The target is a LacI family transcriptional regulator from Arthrobacter nitrophenolicus: MPAVLADPAPALNAVLAHLARQGHTKVAYARSTAPLGWNSRTETRAVEDAAGRNMEVTLLGPFLPTVESGFAATAEVLRTTAAACVASSTVLALGMLERCKQMGLSVPGQLSLIGCEDNMGATFCSPSLTTLSTPLEEVGLAAARMVTAMVGGSAGAGLRVVVPTALTLRASTAA

The starting binder is a nanobody: EVQLVESGGGLVQAGGSLRLSCVASGISSSLYAMAWYRQPPGNERDWVATILGGRPNYADSVKGRFTVSRDNAKNTLYLQMNSLEPEDTATYYCWDPREDIWGQGTLVTVSS

The predicted pose of the binder on its target:
């Protein structure tokens, strides 16, 4: 089956580098049961590769992408002593953000929080949510290239088109 | 399991100071993330302050007057309360958000 795949590395490298510049040495990665564009092995490898020698990343979950699961994920993040968390679903991150508000935990002042999937939820929450995503334009271009290759006879059922990921900085991480 | 015990409450005149203590115990206890709440008589529990990794955040009503600190060697969380006002009268609780465990509370009464 031909597929468009997200390459998680560019966005993960960018956000972990950003967190490192802010002084983070520990980061939690809260996996979701419905991550877009990759499986758990690819996600784990990309996170470990992006962390390098000087960043401890703790994998948590998987969690359902629900507000209730965000509450549980927050508790697990606090057990890691990390002050930054990447949640592999923006819905999960929004649940975590709500829990932080309930407990008086300042985002980003005390906990930096990043979601995956850049949607309206990430822009209208407070603070607005830093995200890792596959830009819609890049997905559209990849799909067009796939169709062109299939029509031209240069591709079969094994065709894979890889789309880069990007970091969008917002208020849930320090500037 | 975690157990939290508050102490240091009492009667104080407006403008005075008190220091509350919260001793944490249990194999999984940690002062990494802790919070102070208070419950005024006849009202709901209000957030006061949260500390995470040594960095505090305060409710607007107490900012500048209250200071959260911790002594990891004694596994004790502190709330230094200065310039106390009658509206600070409440039962004060410490809370471990990791374990969702509350202490028993300590009563602070501020007289005018």
């Amino acid at each position: 089956m031909p597929a468009v795949l997200a390459d998680p590395a560019p966005a993960l490298n960018a956000v972990l580098a950003h967190l490192a510049r802010q002084g983070h040495t520990k980061v939690a990665y809260a996996r979701s049961t419905a991550p877009l564009g990759w499986n758990s092995r690819t996600e784990t490898r990309a996170v470990e590769d992006a962390a390098g020698r000087n960043m401890e990343v703790t994998l948590l979950g998987p969690f359902l992408p629900t507000v209730e699961s965000g509450f549980a994920a927050t508790a697990e993040v606090l057990r890691t002593t990390a002050a930054a968390c990447v949640a592999s679903s923006t819905v999960l991150a929004l649940g975590m953000l709500e829990r932080c508000k309930q407990m008086g935990l300042s985002v980003p002042g005390q906990l930096s929080l990043i979601g995956c999937e850049d949607n309206m939820g990430a822009t209208f929450c407070s603070p607005s949510l830093t995200t890792l995503s596959t830009p819609l334009e890049e997905v559209g271009l990849a799909a067009a290239r796939m169709v062109t290759a299939m029509v031209g006879g240069s591709a079969g059922a094994g065709l894979r088109v890889v789309v880069p990921t990007a970091l969008t900085l917002r208020a849930s991480t320090a500037a | 399991e975690v157990q939290l015990v508050e102490s240091g409450g009492g009667l104080v005149q407006a403008g005075g100071s008190l220091r509350l203590s919260c001793v944490a115990s249990g194999i999984s206890s940690s002062l990494y993330a802790m919070a102070w709440y208070r419950q005024p008589p006849g009202n709901e529990r209000d957030w006061v302050a949260t500390i995470l990794g040594g960095r505090p955040n305060y409710a607007d009503s107490v900012k500048g007057r209250f200071t959260v600190s911790r002594d990891n060697a004694k596994n004790t969380l502190y709330l230094q309360m200065n310039s106390l006002e009658p509206e600070d009268t409440a039962t004060y609780y410490c809370w471990d958000p990791r374990e969702d465990i509350w202490g028993q509370g300590t009563l602070v009464t501020v007289s005018s």

The site combines helical target residues, including L78, R79, R99 and M103, with loops carrying T81, G104, L105 and Q110. All structures and binding effects here are computed, and none has been measured. Numbering runs sequentially along each chain, without an antibody scheme. Each mutant is built on and compared with the reference, the best design so far.

What is N57G/E99Q predicted to do to the strength of the complex? In CDR2, N57 hydrogen-bonds to the backbone of target G104. In CDR3, E99 forms a salt bridge with target R79.

Result: Weakens it greatly. No reliable binding geometry emerges, perhaps because glycine has no side chain to bond with and glutamine has no charge.

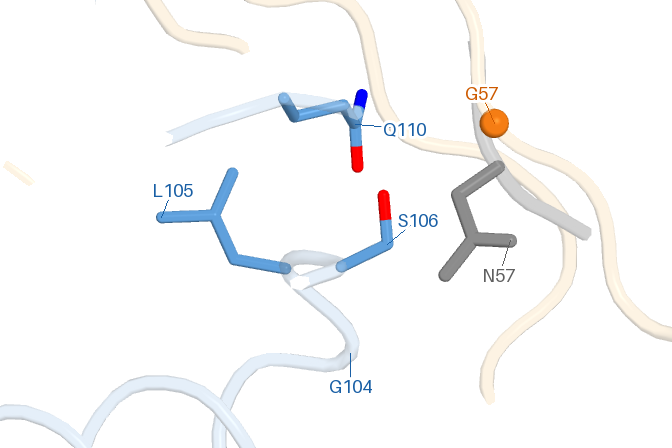
N57G near target G104 and S106, with the old side chain gray, the new one orange and target residues blue. These views use one predicted model apiece and draw its polar contacts as dashes; the text counts only contacts that most of the models share.

Does Y32W/R98H damage predicted binding? Y32, in CDR1, rests against target T81 and bonds to its backbone. R98, in CDR3, touches target L78 and R79, bonding to R79 through its own backbone.

Result: It does; binding suffers. H98 keeps arginine's contacts. W32 reaches target L78 but loses the hydrogen bond, a plausible cost of giving up tyrosine's hydroxyl.

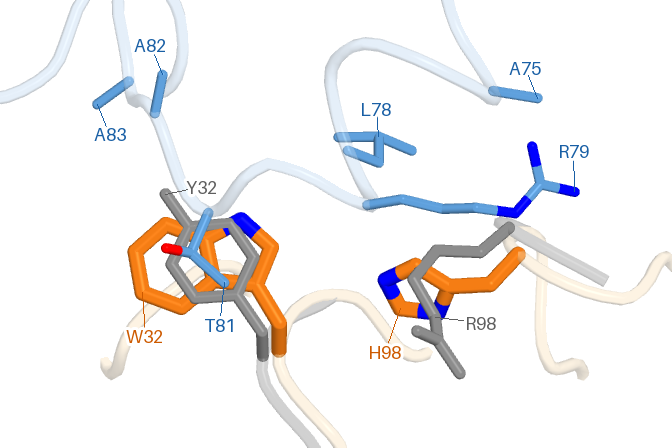
Y32W and R98H beside target L78, R79 and T81.

Would A33D/N57Y help or hurt the modelled interaction? A33, in CDR1, touches target L78, and N57 bonds to target G104.

Result: Hurt, badly. The nanobody has no convincing placement. A charge beside leucine or a bulky ring replacing asparagine could each be responsible.

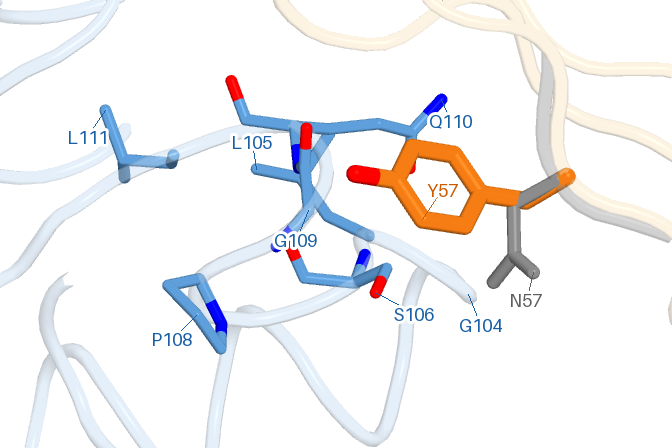
N57Y laid onto the reference pose, near target G104, S106 and Q110.

Does N57R/R98L improve predicted binding? It replaces the asparagine bonded to target G104 and the arginine lying against target L78 and R79.

Result: No, it makes binding worse. R57 keeps the bond and reaches target S106, while L98 adds target A75. Other contacts shift, however, and binder Y32 loses its bond to target T81, which may outweigh the gains.

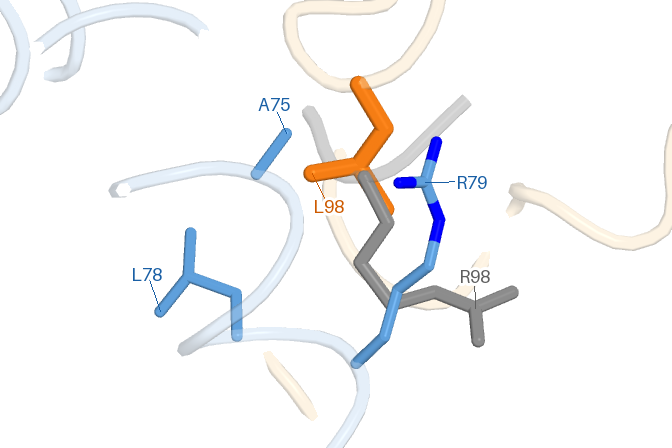
R98L with target A75, L78 and R79.

Is Y32Q/E99I predicted to be a poorer binder than the reference? Y32 holds target T81, and E99 pairs with target R79.

Result: Yes, a much poorer one, with no dependable pose. Losing the aromatic ring and the salt bridge together may leave this side of the interface unanchored.

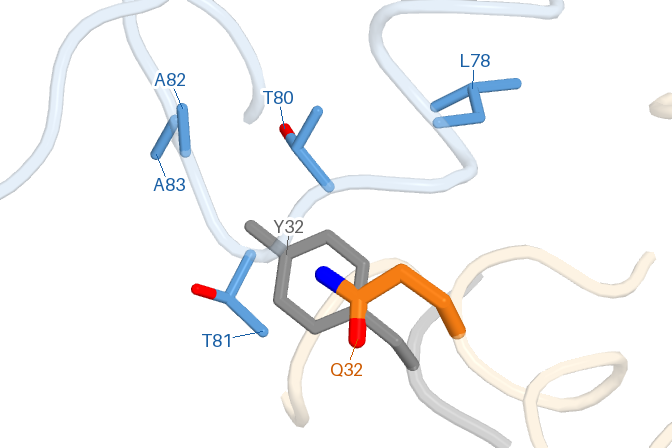
Y32Q near target L78, T81 and A82.

Is R55T/W95M predicted to bind more strongly? R55, in CDR2, bonds to target Q110 through its own backbone. W95, in CDR3, lies against target R99 and M103.

Result: Yes, it appears to, and it becomes the reference. T55 keeps the backbone bond and nestles against Q110, while M95 makes no lasting contact. The compact threonine may fit better, but the two changes cannot be separated here.

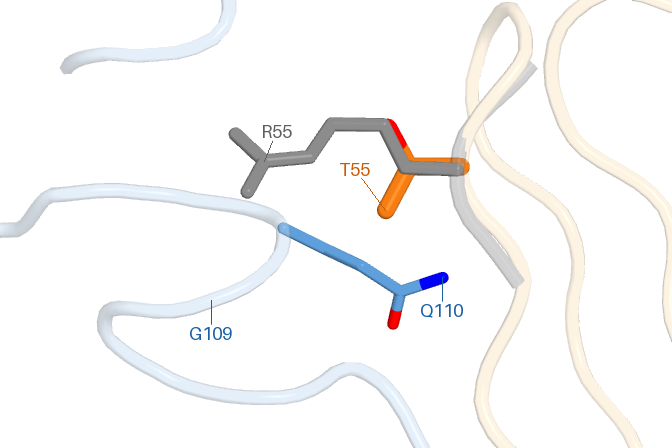
R55T beside target G109 and Q110.

What does P97G/D100T do to the predicted strength of the complex? In CDR3, P97 sits against target L78 and M103, and D100 only grazes target R99.

Result: Weakens it severely, leaving no trustworthy pose. Glycine may loosen the loop and remove nonpolar contact, while threonine gives up a charge suited to the nearby arginine.

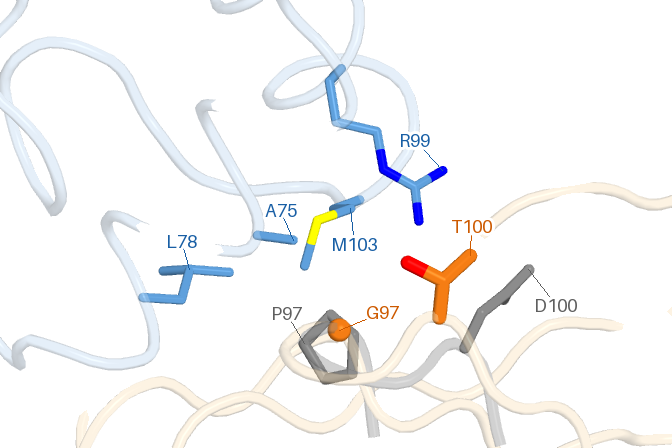
P97G and D100T near target L78, R99 and M103.

Does I51V/R98Q damage modelled binding? I51, in CDR2, just brushes target Q110, while R98 contacts target L78 and R79.

Result: It does, heavily. V51 remains marginal, and Q98 keeps L78 and the backbone bond but no longer rests against R79. Such modest differences do not explain so large a drop.

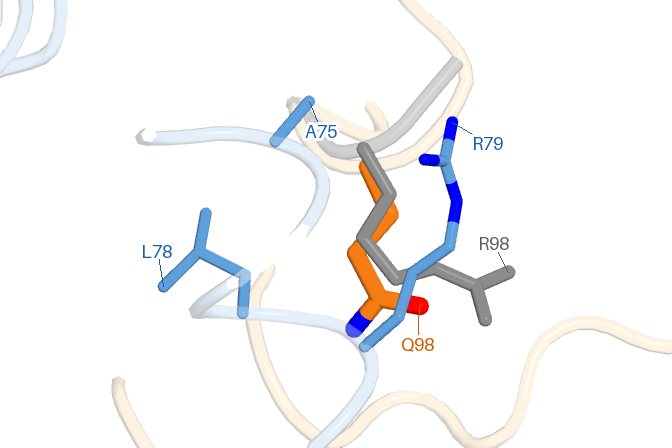
R98Q with target A75, L78 and R79.

Would A33F/L52A help or hurt the predicted interaction? A33 lies by target L78, and L52, in CDR2, leans on target L105 and Q110.

Result: Hurt, by a wide margin. F33 spreads over target L78, T81 and L105, but A52 loses L105 and binder Y32 loses its hydrogen bond. The new ring may crowd its neighbor.

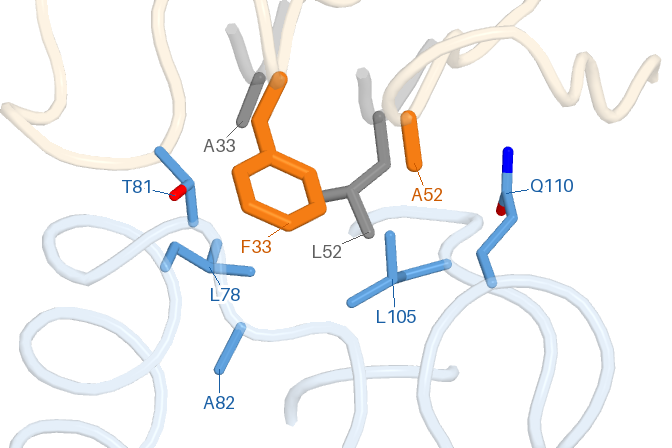
A33F and L52A among target L78, T81, L105 and Q110.

Does M95W/P97L improve predicted binding? M95 has no stable partner, and P97 touches target L78 and M103.

Result: Yes, and both changes join R55T in the reference. The restored W95 again covers target R99 and M103, L97 meets M103 and L105, and binder T50 gains contact with L105 and a bond to target G104. Fuller nonpolar packing probably helps, even though binder R98 now sits near the like charge of target R79.

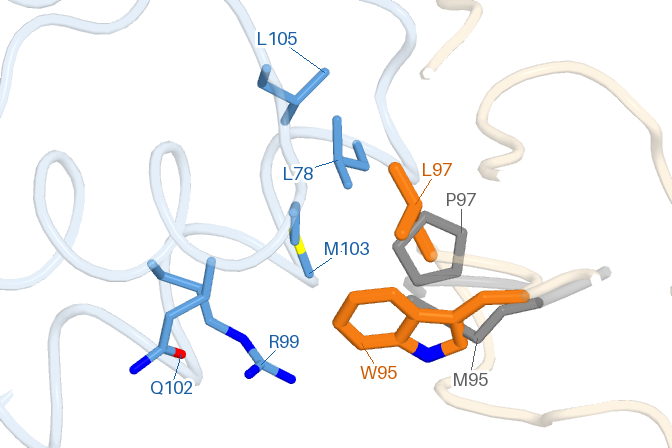
M95W and P97L against target R99, M103 and L105.

Is S30N/T55K a poorer binder than the reference in the prediction? S30, in CDR1, makes no persistent contact, while T55 touches and bonds to target Q110.

Result: No, an equivalent binder, so the reference stays. N30 is also unengaged. K55 keeps the backbone bond and adds one to target G109, suggesting that this position has some latitude.

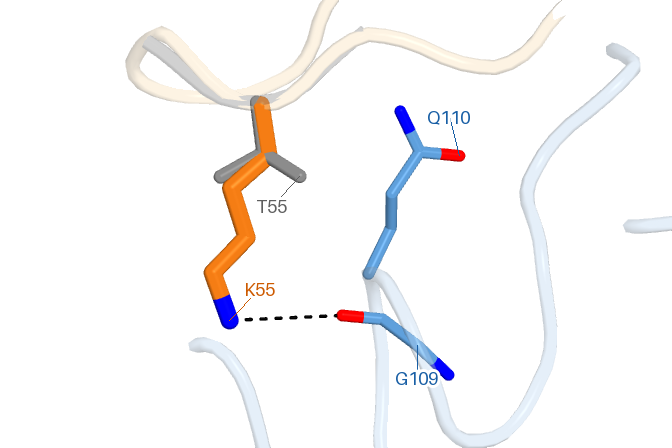
T55K beside target G109 and Q110.

Is T50D/L97I predicted to bind more strongly? T50, in CDR2, bonds to the backbones of target M103 and G104 and also contacts L105 and Q110. L97 rests on target M103 and L105.

Result: No, it appears far weaker and finds no credible pose. Aspartate would be a poor partner for backbone carbonyls, and isoleucine's branching may also fit badly.

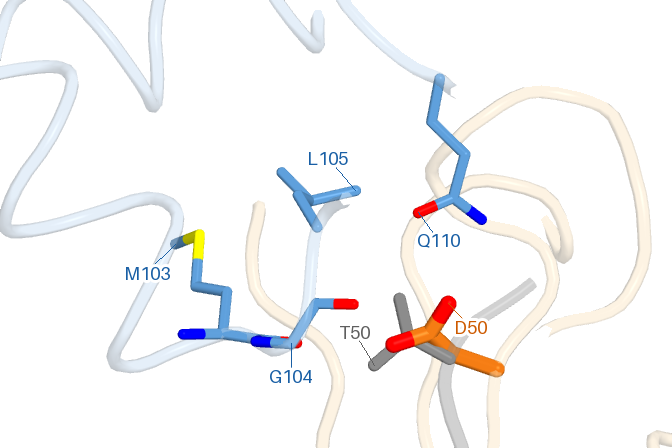
T50D laid onto the reference pose, near target M103, G104, L105 and Q110.

What does A33G/L52Y do to the modelled strength of the complex? A33 now only skims target L78, and L52 meets target L105 and Q110.

Result: Nothing notable, and neither change is kept. G33 loses contact, while Y52 retains leucine's partners, adds target L78, T81 and A82, and bonds to the A82 backbone. The ring may use room freed by glycine, without net benefit.

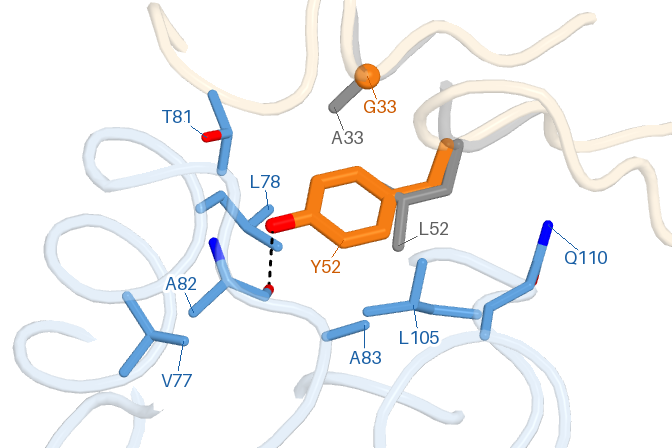
A33G and L52Y near target L78, T81, A82 and L105.

Does A33N/L52I damage predicted binding? Again A33 sits at the edge of target L78, with L52 against target L105 and Q110.

Result: It does, severely, and the pose becomes uncertain. Every mutant that enlarges A33 has fared badly, so space may be tight, although isoleucine could share the blame.

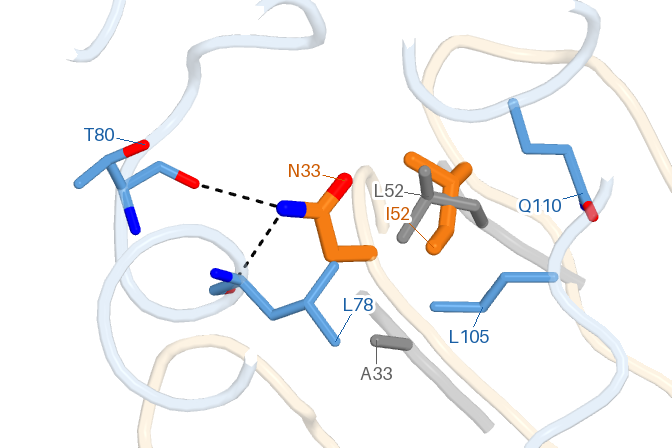
A33N and L52I near target L78, L105 and Q110.

Would Y32R/L97F help or hurt the modelled interaction? Y32 bonds to target T81, and L97 contacts target M103 and L105.

Result: Hurt, greatly. R32 bonds to the backbones of target T80, T81 and A82, but F97 trades L105 for target L78. Binder T50 loses its G104 bond, W95 leaves target R99, and binder E99 loses its salt bridge. The new bonds apparently cannot repay that disruption.

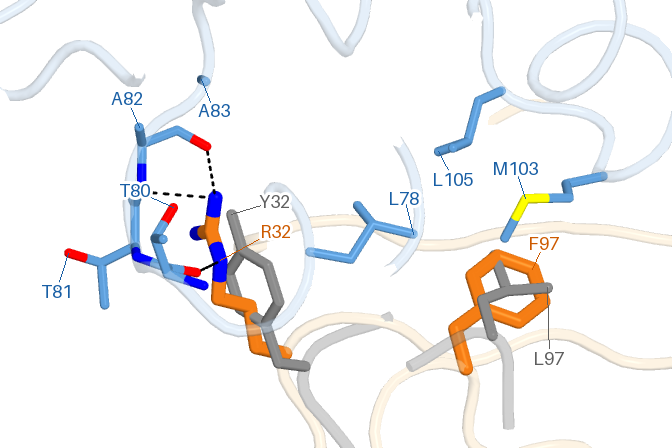
Y32R and L97F among target L78, T81, A82 and M103.

Does Y32N/L97P improve predicted binding? It removes the ring on target T81 and returns the leucine on target M103 and L105 to proline.

Result: No, it makes binding much worse. N32 bonds to the backbones of target L78 and T80 instead, and P97 swaps L105 for L78. Binder T50's bond to target G104 and D100's salt bridge to target R99 disappear. Proline worked in earlier references, so losing tyrosine probably contributes.

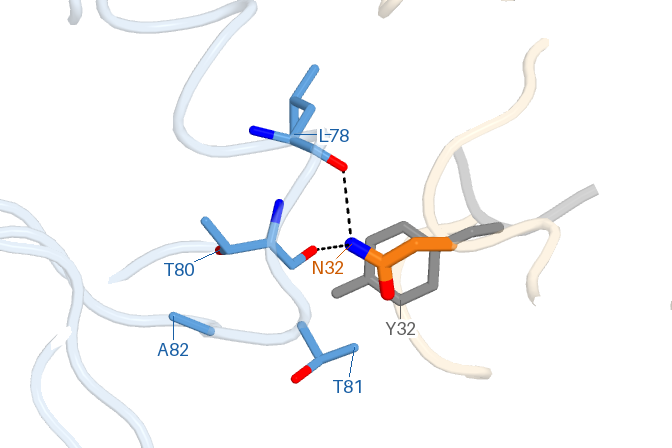
Y32N near target L78, T80 and T81.

Is L52N/E99L expected to be a poorer binder than the reference? L52 touches target L105 and Q110, while E99 pairs with target R79.

Result: Yes, a poorer binder. N52 keeps both contacts and adds a bond to the Q110 backbone, but L99 scarcely reaches R79. The missing salt bridge is a likely cost.

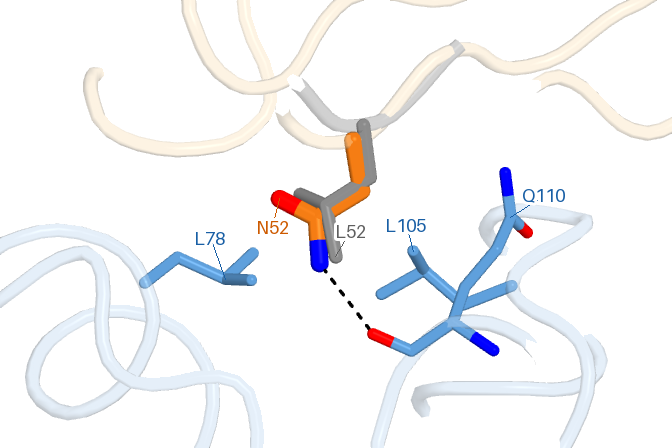
L52N with target L78, L105 and Q110.

Is I51Y/E99D predicted to bind more strongly? I51 has only a glancing contact with target Q110, and E99 supplies the salt bridge to target R79.

Result: No, it appears to bind more weakly. Y51 stays peripheral, and D99 has no consistent partner. Aspartate keeps the charge but may be too short to reach.

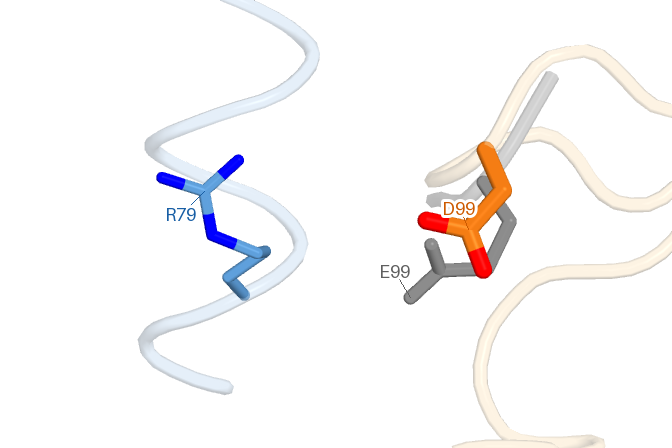
E99D beside target R79.

The best design overall is R55T/P97L, with W95 back in place. It is predicted to bind far better than the starting nanobody, with a confidently modelled interface: EVQLVESGGGLVQAGGSLRLSCVASGISSSLYAMAWYRQPPGNERDWVATILGGTPNYADSVKGRFTVSRDNAKNTLYLQMNSLEPEDTATYYCWDLREDIWGQGTLVTVSS

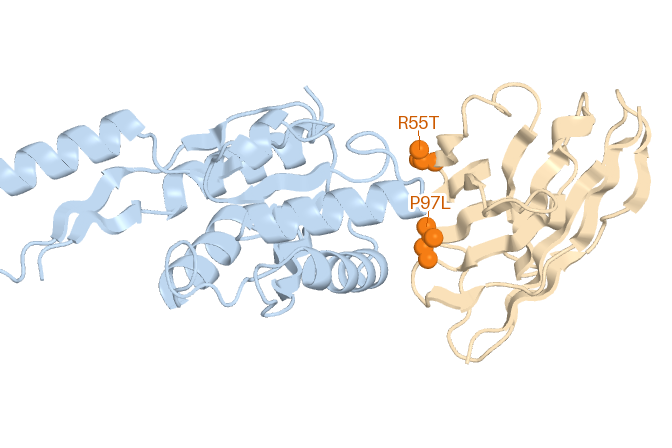
The final complex, with the target pale blue, the binder pale orange and side chains that differ from the start as orange spheres.

For this target, the predictions favor a nonpolar core ringed by hydrogen bonds to the target's backbone. Binder W95 and L97 cover target M103, and L97 and L52 meet target L105. Small, neutral T50 and polar N57 bond to the backbone around target G104, supported by framework W47 on G104 and Y37 on Q102. Tyrosine at binder position 32 offers target T81 both a ring and a hydrogen bond. Acidic E99 and D100 on the binder pair with target R79 and R99, respectively, and binder R98 adds contact with target L78.

There is some freedom at binder position 55, which bonds through its backbone, and tyrosine is tolerated at 52 alongside G33. The predictions discourage enlarging A33, putting a charge at 50, replacing Y32, N57 or R98, and shortening or neutralizing E99. Because every mutant carried paired changes, these single-position preferences remain inferences. Extra contacts repeatedly fail to improve predicted binding when established ones are lost.